# Mutating a minibinder against a DddA-like deaminase toxin

Our target is the DddA-like double-stranded DNA deaminase toxin from Amycolatopsis halotolerans.

Target sequence: MTGYAVVDGMPFGRITATQNDTWTDTAKERLNEVGAPPGLANHVEVKTAMMAIQTGATDAEVTINHAPCGSEAGETGGCHAHLETILPPGCRLTVLGTDSQGRPYKRTYEGKQR

Starting minibinder: MSIFDFLKKIKEIIFKDDDDEESKKQEKAFKKMLKNLEKKYEKLIKMIKNGDDDDDEEIEELKEEVVDAFQNIVGFLAYVLKKKLKKLQ

Co-folded model of the target and the binder:
């Protein structure tokens, strides 16, 4: 899975779910802090959230070629279930993508967890 | 001058006089990003020099990871600079 991140209107470039990088490391710490599954650390949505958190930004956006994991009918868990817990209050993430049927997907997650 | 020496000089320029918590957090994140870029670049050079015939796909993937890491750094620096320039108004 590949995503393209924009943080407070600034392009941060490409991120992938297939590599360990700076955002993986910061995500592991945050996931442990909020009690979310550590397996989410390489997810593109979580990495984009970490870009916003680590910069003090308030609005992050990621464009992906998929719906957020756990967001489609019959799915449970995954990023969809945890993104608002991962994000602090006043920070939001908009995910733009395409669902499994090729339709446009857009969802905004509002942060809830300090 | 190497690209890493350049980026380290840019870090010193951007963060040298700021002592607030946001700037300290941003500098810490930048240090991690630079370390990540250096690690991936060094791994890439080793794989090219030690070249197993079966590593070509892994080498191409690592090249993409190095470019990704650099693009993230450029966006991060542009973001931080834009915020600092707003404070000068």
């Amino acid at each position: 899975m590949t995503g393209y991140a924009v943080v407070d209107g600034m392009p941060f470039g490409r991120i992938t779910a297939t590599q360990n990088d700076t955002w993986t490391d910061t995500a592991k710490e945050r996931l442990n802090e909020v009690g979310a599954p550590p397996g989410l650390a390489n997810h593109v949505e979580v990495k984009t959230a970490m870009m916003a958190i680590q910069t003090g930004a308030t609005d992050a956006e990621v464009t992906i070629n998929h719906a957020p994991c756990g967001s489609e009918a019959g799915e449970t868990g995954g990023c969809h279930a945890h993104l608002e817990t991962i994000l602090p209050p006043g920070c939001r993430l908009t995910v733009l993508g395409t669902d499994s049927q090729g339709r446009p997907y857009k969802r905004t997650y509002e942060g809830k967890q300090r | 001058m190497s690209i890493f020496d350049f980026l380290k000089k840019i870090k010193e320029i951007i963060f040298k006089d700021d002592d607030d918590e946001e700037s300290k957090k941003q500098e810490k994140a930048f240090k991690k990003m630079l370390k990540n870029l250096e690690k991936k670049y060094e791994k890439l050079i080793k794989m090219i020099k030690n070249g197993d015939d079966d590593d070509d796909e892994e080498i191409e993937e690592l090249k993409e990871e190095v470019v990704d890491a650099f693009q993230n750094i450029v966006g991060f620096l542009a973001y931080v600079l834009k915020k600092k320039l707003k404070k000068l108004q």

Every structure and binding outcome here is computed rather than measured, so any of them could be mistaken.

## Round 1: K32→R

Once K32→R is in the sequence, predicted affinity is higher. The lysine, on the binder's helix 2, only grazes target T22, T26 and E29. Arginine rests against T26 and forms a salt bridge with E29, probably helped by its longer reach and broad charged tip. We carry it forward, and this design becomes the incumbent, our best so far.

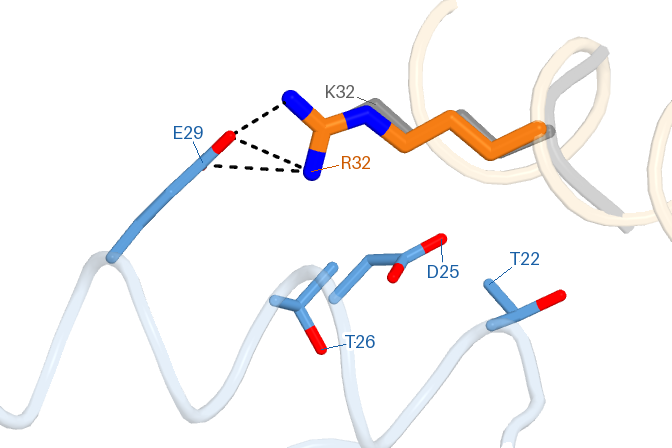
K32→R near target T22, D25, T26 and E29, with the old side chain gray, the new one orange and target residues blue. Here and below, any dashes link polar atoms that lie close in one sampled model; the text counts only contacts that most of the models share.

## Round 2: M33→N

Next to the incumbent, the M33→N variant is predicted to bind worse. Both side chains lie against target T22 and W23, but a short, polar amide is presumably a poorer partner for tryptophan. Elsewhere on helix 2, binder K25 loses its hold on target I53 and Q54.

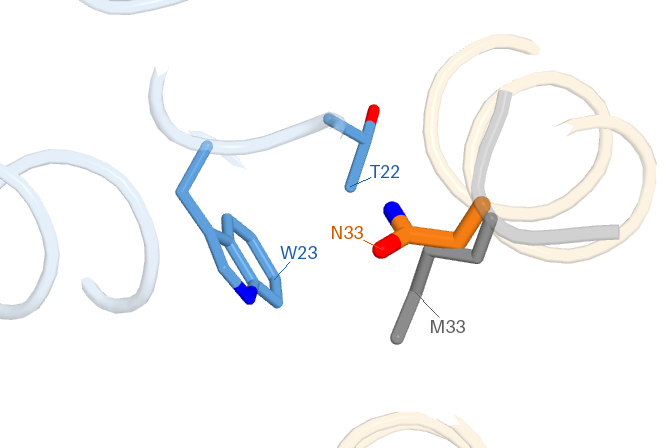
M33→N beside target T22 and W23.

## Round 3: Q71→F

We change helix 3 by Q71→F, and what follows is weaker modelled binding. Glutamine brushes target F12, G13 and R14, while phenylalanine brushes only F12. Binder N72 loses its backbone-to-backbone hydrogen bond with F12, and binder D68 its bond to target Q19. The ring may unsettle its neighbours without adding useful contact.

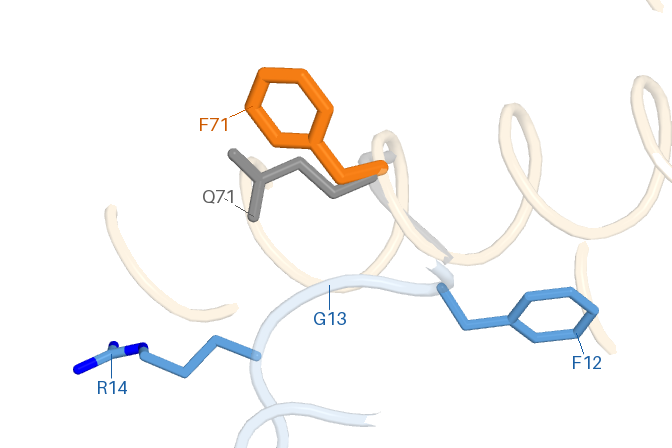
Q71→F with target F12, G13 and R14.

## Round 4: A29→E

The mutation is A29→E, and in predicted binding it underperforms the incumbent. On helix 2, alanine hardly reaches target T22 and Q54. Glutamate hydrogen-bonds to target T22, T26 and Q54 and presses against W23 and Q54. Binder R32 trades packing for a hydrogen bond at T26, and binder D68 loses its bond to target Q19. Why don't the new bonds help? Perhaps partly burying a charge costs more than they repay.

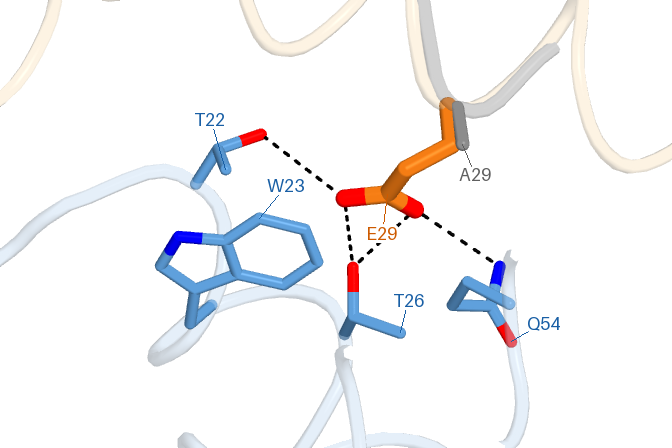
A29→E among target T22, W23, T26 and Q54.

## Round 5: R32→Q

Basically, R32→Q pushes computed binding downward. Helix 2 gives up its salt bridge to target E29 and its packing against T26, leaving faint contact with T22, T26 and Q54. Binder N72 also loses its backbone pairing with target F12. Since lysine trails arginine too, both charge and shape seem to matter.

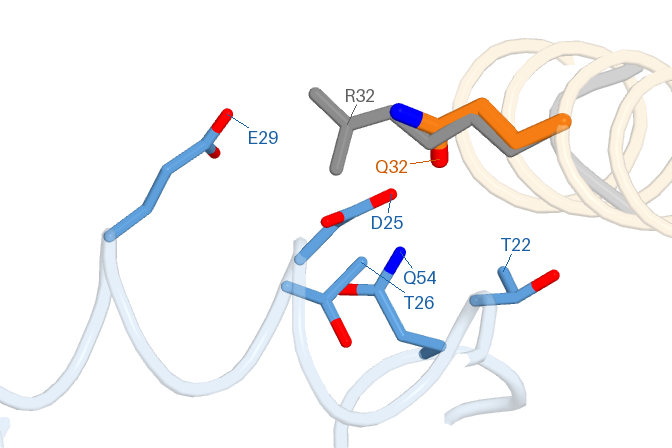
R32→Q facing target T22, T26, E29 and Q54.

## Round 6: D68→Q

D68→Q is worth a look, because it severely impairs predicted binding. This helix 3 aspartate lies against target R14, forms a salt bridge with it and hydrogen-bonds to target Q19. Glutamine keeps the packing and the hydrogen bond, and even reaches target I15. It cannot supply the salt bridge, which points to charge as the cause.

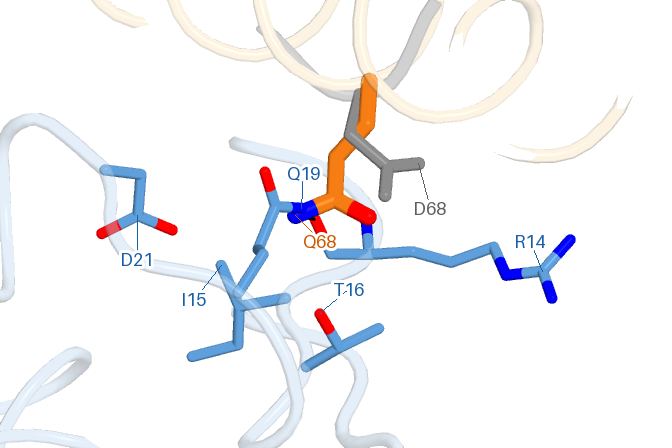
D68→Q near target R14, I15 and Q19.

## Round 7: F76→M

With F76→M in place, expected affinity is about unchanged. Either side chain reaches from helix 3 to sit against target F12 and T55, suggesting that hydrophobic bulk suffices without a ring. The incumbent keeps F76.

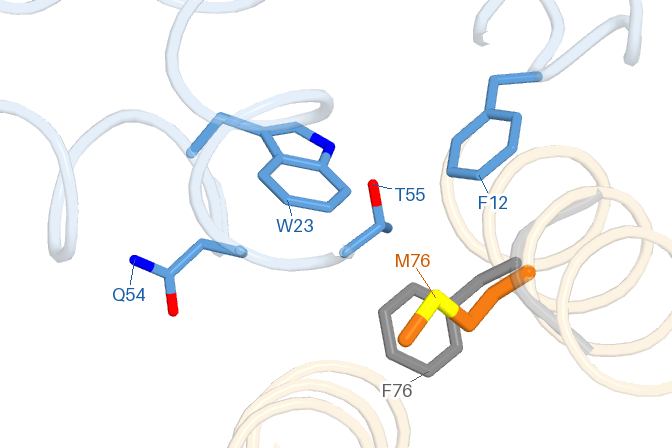
F76→M beside target F12 and T55.

## Round 8: E22→D

Compared with the incumbent, the E22→D variant is modelled to bind about equally well. This helix 2 glutamate only skims target T55, and aspartate makes no lasting contact, so there is apparently little to lose. Binder K25 stops packing against target I53, at no evident cost. We keep E22.

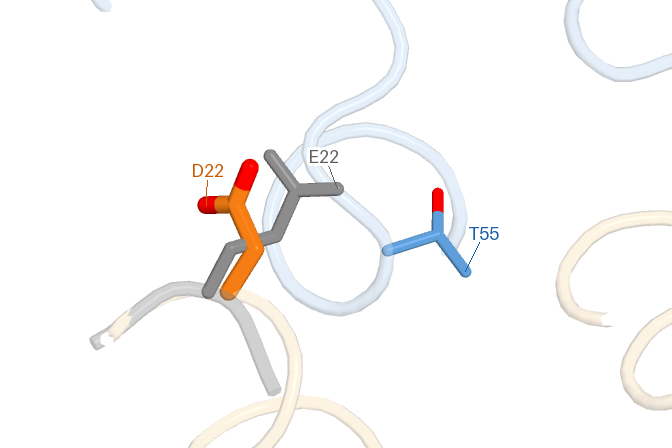
E22→D with target T55.

## Round 9: D68→N

The binder takes D68→N, and predicted binding falls sharply. Asparagine is nearly the shape of aspartate but lacks the charge that pairs with target R14. This variant cannot be placed on the target reliably, so we have no new contacts to interpret. Still, both neutral amides fare badly, which suggests the charge is needed.

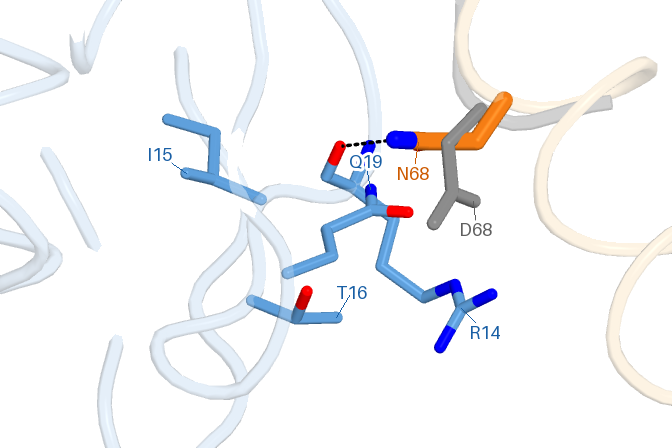
D68→N with target R14, I15, T16 and Q19.

## Round 10: N36→R

For N36→R, computed binding falls short of the incumbent's. The helix 2 asparagine leans on target D21. Arginine does too, adding contact with target T22, a hydrogen bond to the N20 backbone and a salt bridge with D25. Meanwhile, binder K40 and D68 lose their bonds to target Q19. The contacts don't clearly explain the drop, though immobilizing a long side chain may be costly.

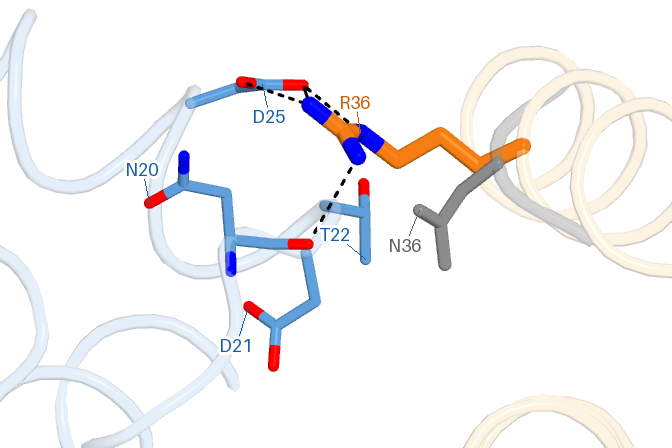
N36→R alongside target N20, D21, T22 and D25.

## Round 11: Q26→L

Essentially, Q26→L leaves predicted binding where it is. From helix 2, glutamine rests on target T55 and hydrogen-bonds to its backbone. Leucine keeps only the packing, and binder K25 no longer lies against target I53. The T55 bond seems dispensable when a nonpolar contact stands in. Q26 stays.

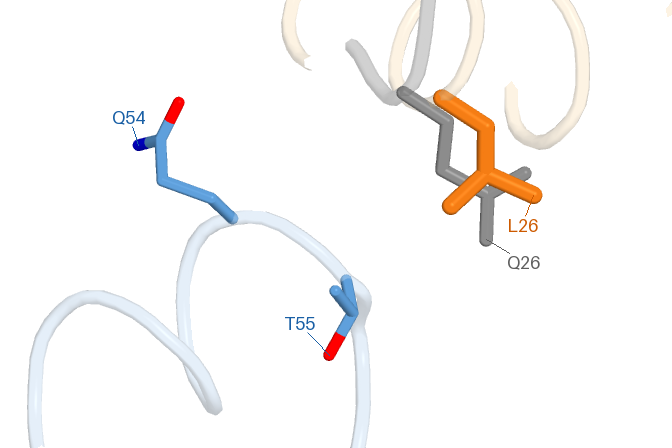
Q26→L near target Q54 and T55.

## Round 12: N36→S

N36→S deserves a look, because it weakens modelled binding. Serine gives up target D21 and only grazes T22. Binder N72 gains packing against target W23, while binder D68 loses its bond to target Q19. With both a larger and a smaller replacement trailing, asparagine may simply be a good fit.

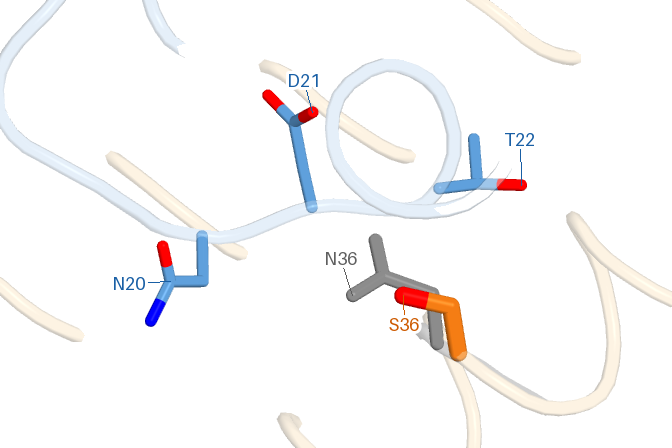
N36→S beside target N20, D21 and T22.

## Round 13: K25→Y

Once K25→Y is in helix 2, predicted affinity is much lower. Lysine lies along target I53 and Q54 and hydrogen-bonds to the I53 backbone. Tyrosine touches and bonds to Q54 alone, and binder N72 picks up packing against target W23. The rigid ring or the missing charge could be responsible, but the contacts alone don't account for so large a fall.

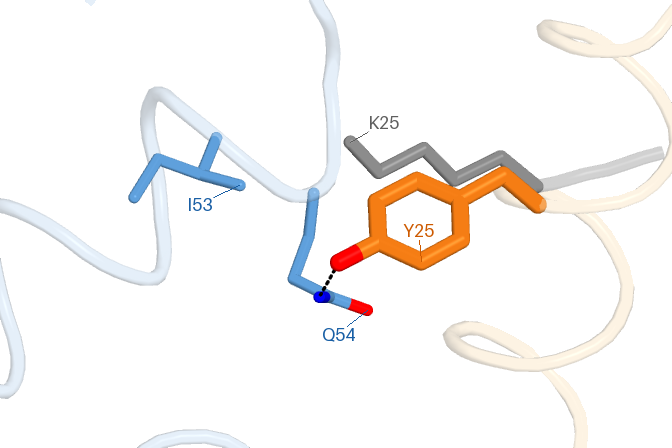
K25→Y with target I53 and Q54.

## Round 14: Q26→D

Next to the incumbent, the Q26→D variant is expected to bind far worse. Aspartate loses target T55 and scarcely reaches Q54. Binder K25, A29 and F76 gain contacts with Q54, while K25 lets go of target I53 and binder R32 stops packing against target T26. Given that leucine is tolerated, the likely trouble is a short, charged side chain, which would face the T55 backbone carbonyl with no hydrogen to donate.

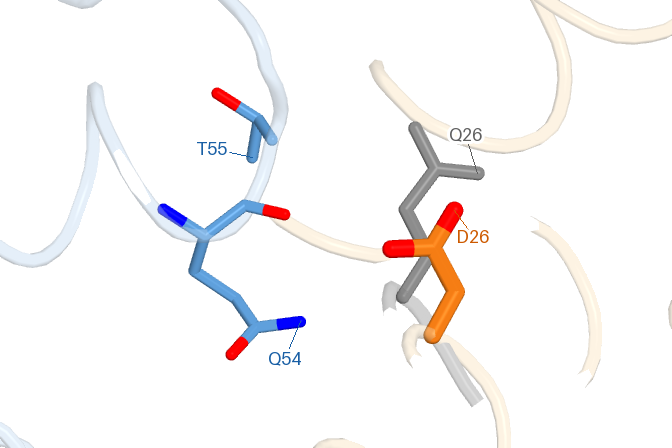
Q26→D beside target Q54 and T55.

## Round 15: A78→L

We alter helix 3 by A78→L, with essentially no net effect on computed binding. Alanine already meets target M10, and leucine finds no further partner, so the extra bulk appears to add little. We keep A78.

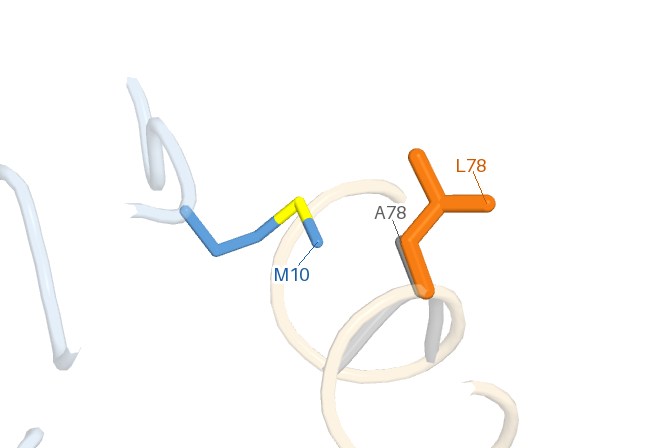
A78→L next to target M10.

## Round 16: E65→A

The mutation is E65→A, and in predicted binding it outperforms the incumbent. Both residues contact target Q19 from helix 3, and binder K40 and D68 actually lose their hydrogen bonds to Q19, so the contacts don't explain the gain. Possibly it helps to remove a charge that has no salt-bridge partner on the target. The incumbent now carries K32→R + E65→A.

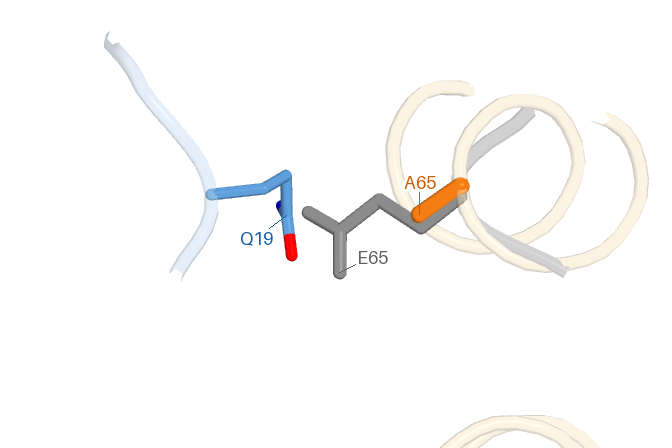
E65→A beside target Q19.

## Round 17: R32→Q

Basically, R32→Q on this new background pushes predicted binding down. As before, the salt bridge to target E29 and the packing against T26 give way to glancing contacts with T22, T26 and Q54. This time binder N72 suffers no loss, which strengthens the case for arginine's own contacts. R32 stays.

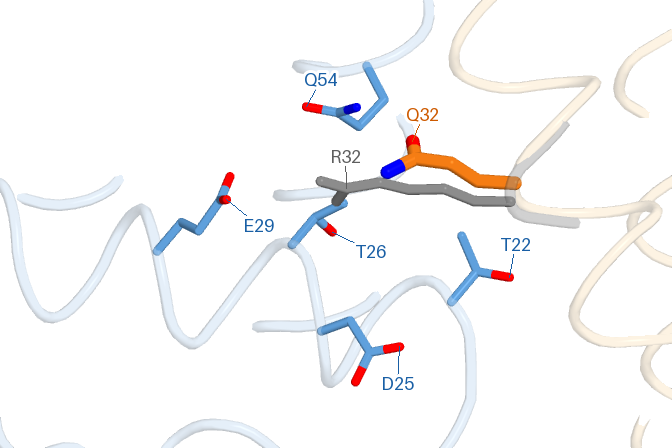
R32→Q near target T22, T26, E29 and Q54.

## Round 18: A29→L

A29→L is worth a look, because it improves modelled binding. Where alanine just skims target T22 and Q54, leucine settles against W23, Q54 and T55. Recall that glutamate also reaches this patch and fares worse, so the space seems to prefer nonpolar bulk. The gain comes even though binder K25 loses its contacts with target I53 and Q54. We keep the leucine.

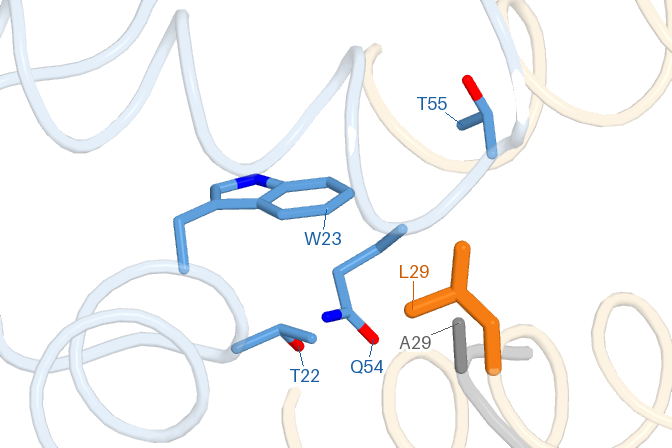
A29→L among target T22, W23, Q54 and T55.

## The design with A29→L + K32→R + E65→A

Our best design overall carries A29→L + K32→R + E65→A. It is predicted to bind far better than the start, and its interface is modelled with confidence.

Final sequence: MSIFDFLKKIKEIIFKDDDDEESKKQEKLFKRMLKNLEKKYEKLIKMIKNGDDDDDEEIEELKEAVVDAFQNIVGFLAYVLKKKLKKLQ

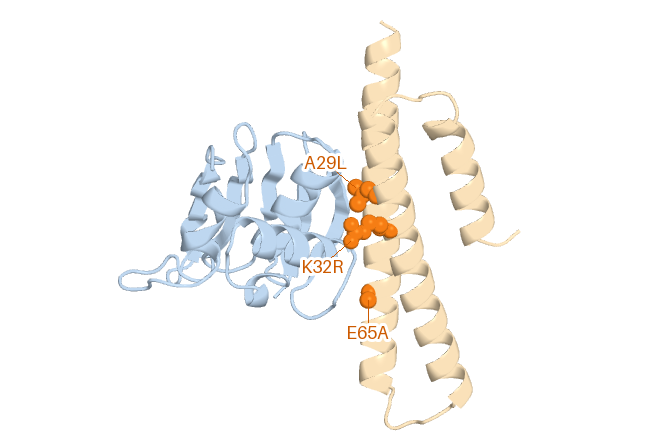
The whole final complex, with the target pale blue, the binder pale orange and side chains that differ from the start as orange spheres.

So what does this target want? On the binder's helix 3, the predictions strongly favor aspartate at 68, which joins E64 in pairing with target R14. They prefer alanine to glutamate at 65, and accept either hydrophobic residue tried at 76 and at 78. Binder N72 bonds to target W23 and the backbone of F12 and R14, and binder Y79 covers target D8, M10, F12 and A57, although neither position is tested by mutation.

On helix 2, the predictions favor leucine at 29 and methionine at 33 around target W23, arginine at 32 for target E29, and asparagine at 36 against target D21. Position 26 takes glutamine or leucine beside target T55.

They argue against neutral amides at binder positions 32, 33 and 68, acids at 26 and 29, the aromatic rings tried at 25 and 71, and arginine or serine at 36. They also warn us against choosing a mutation just because it adds hydrogen bonds.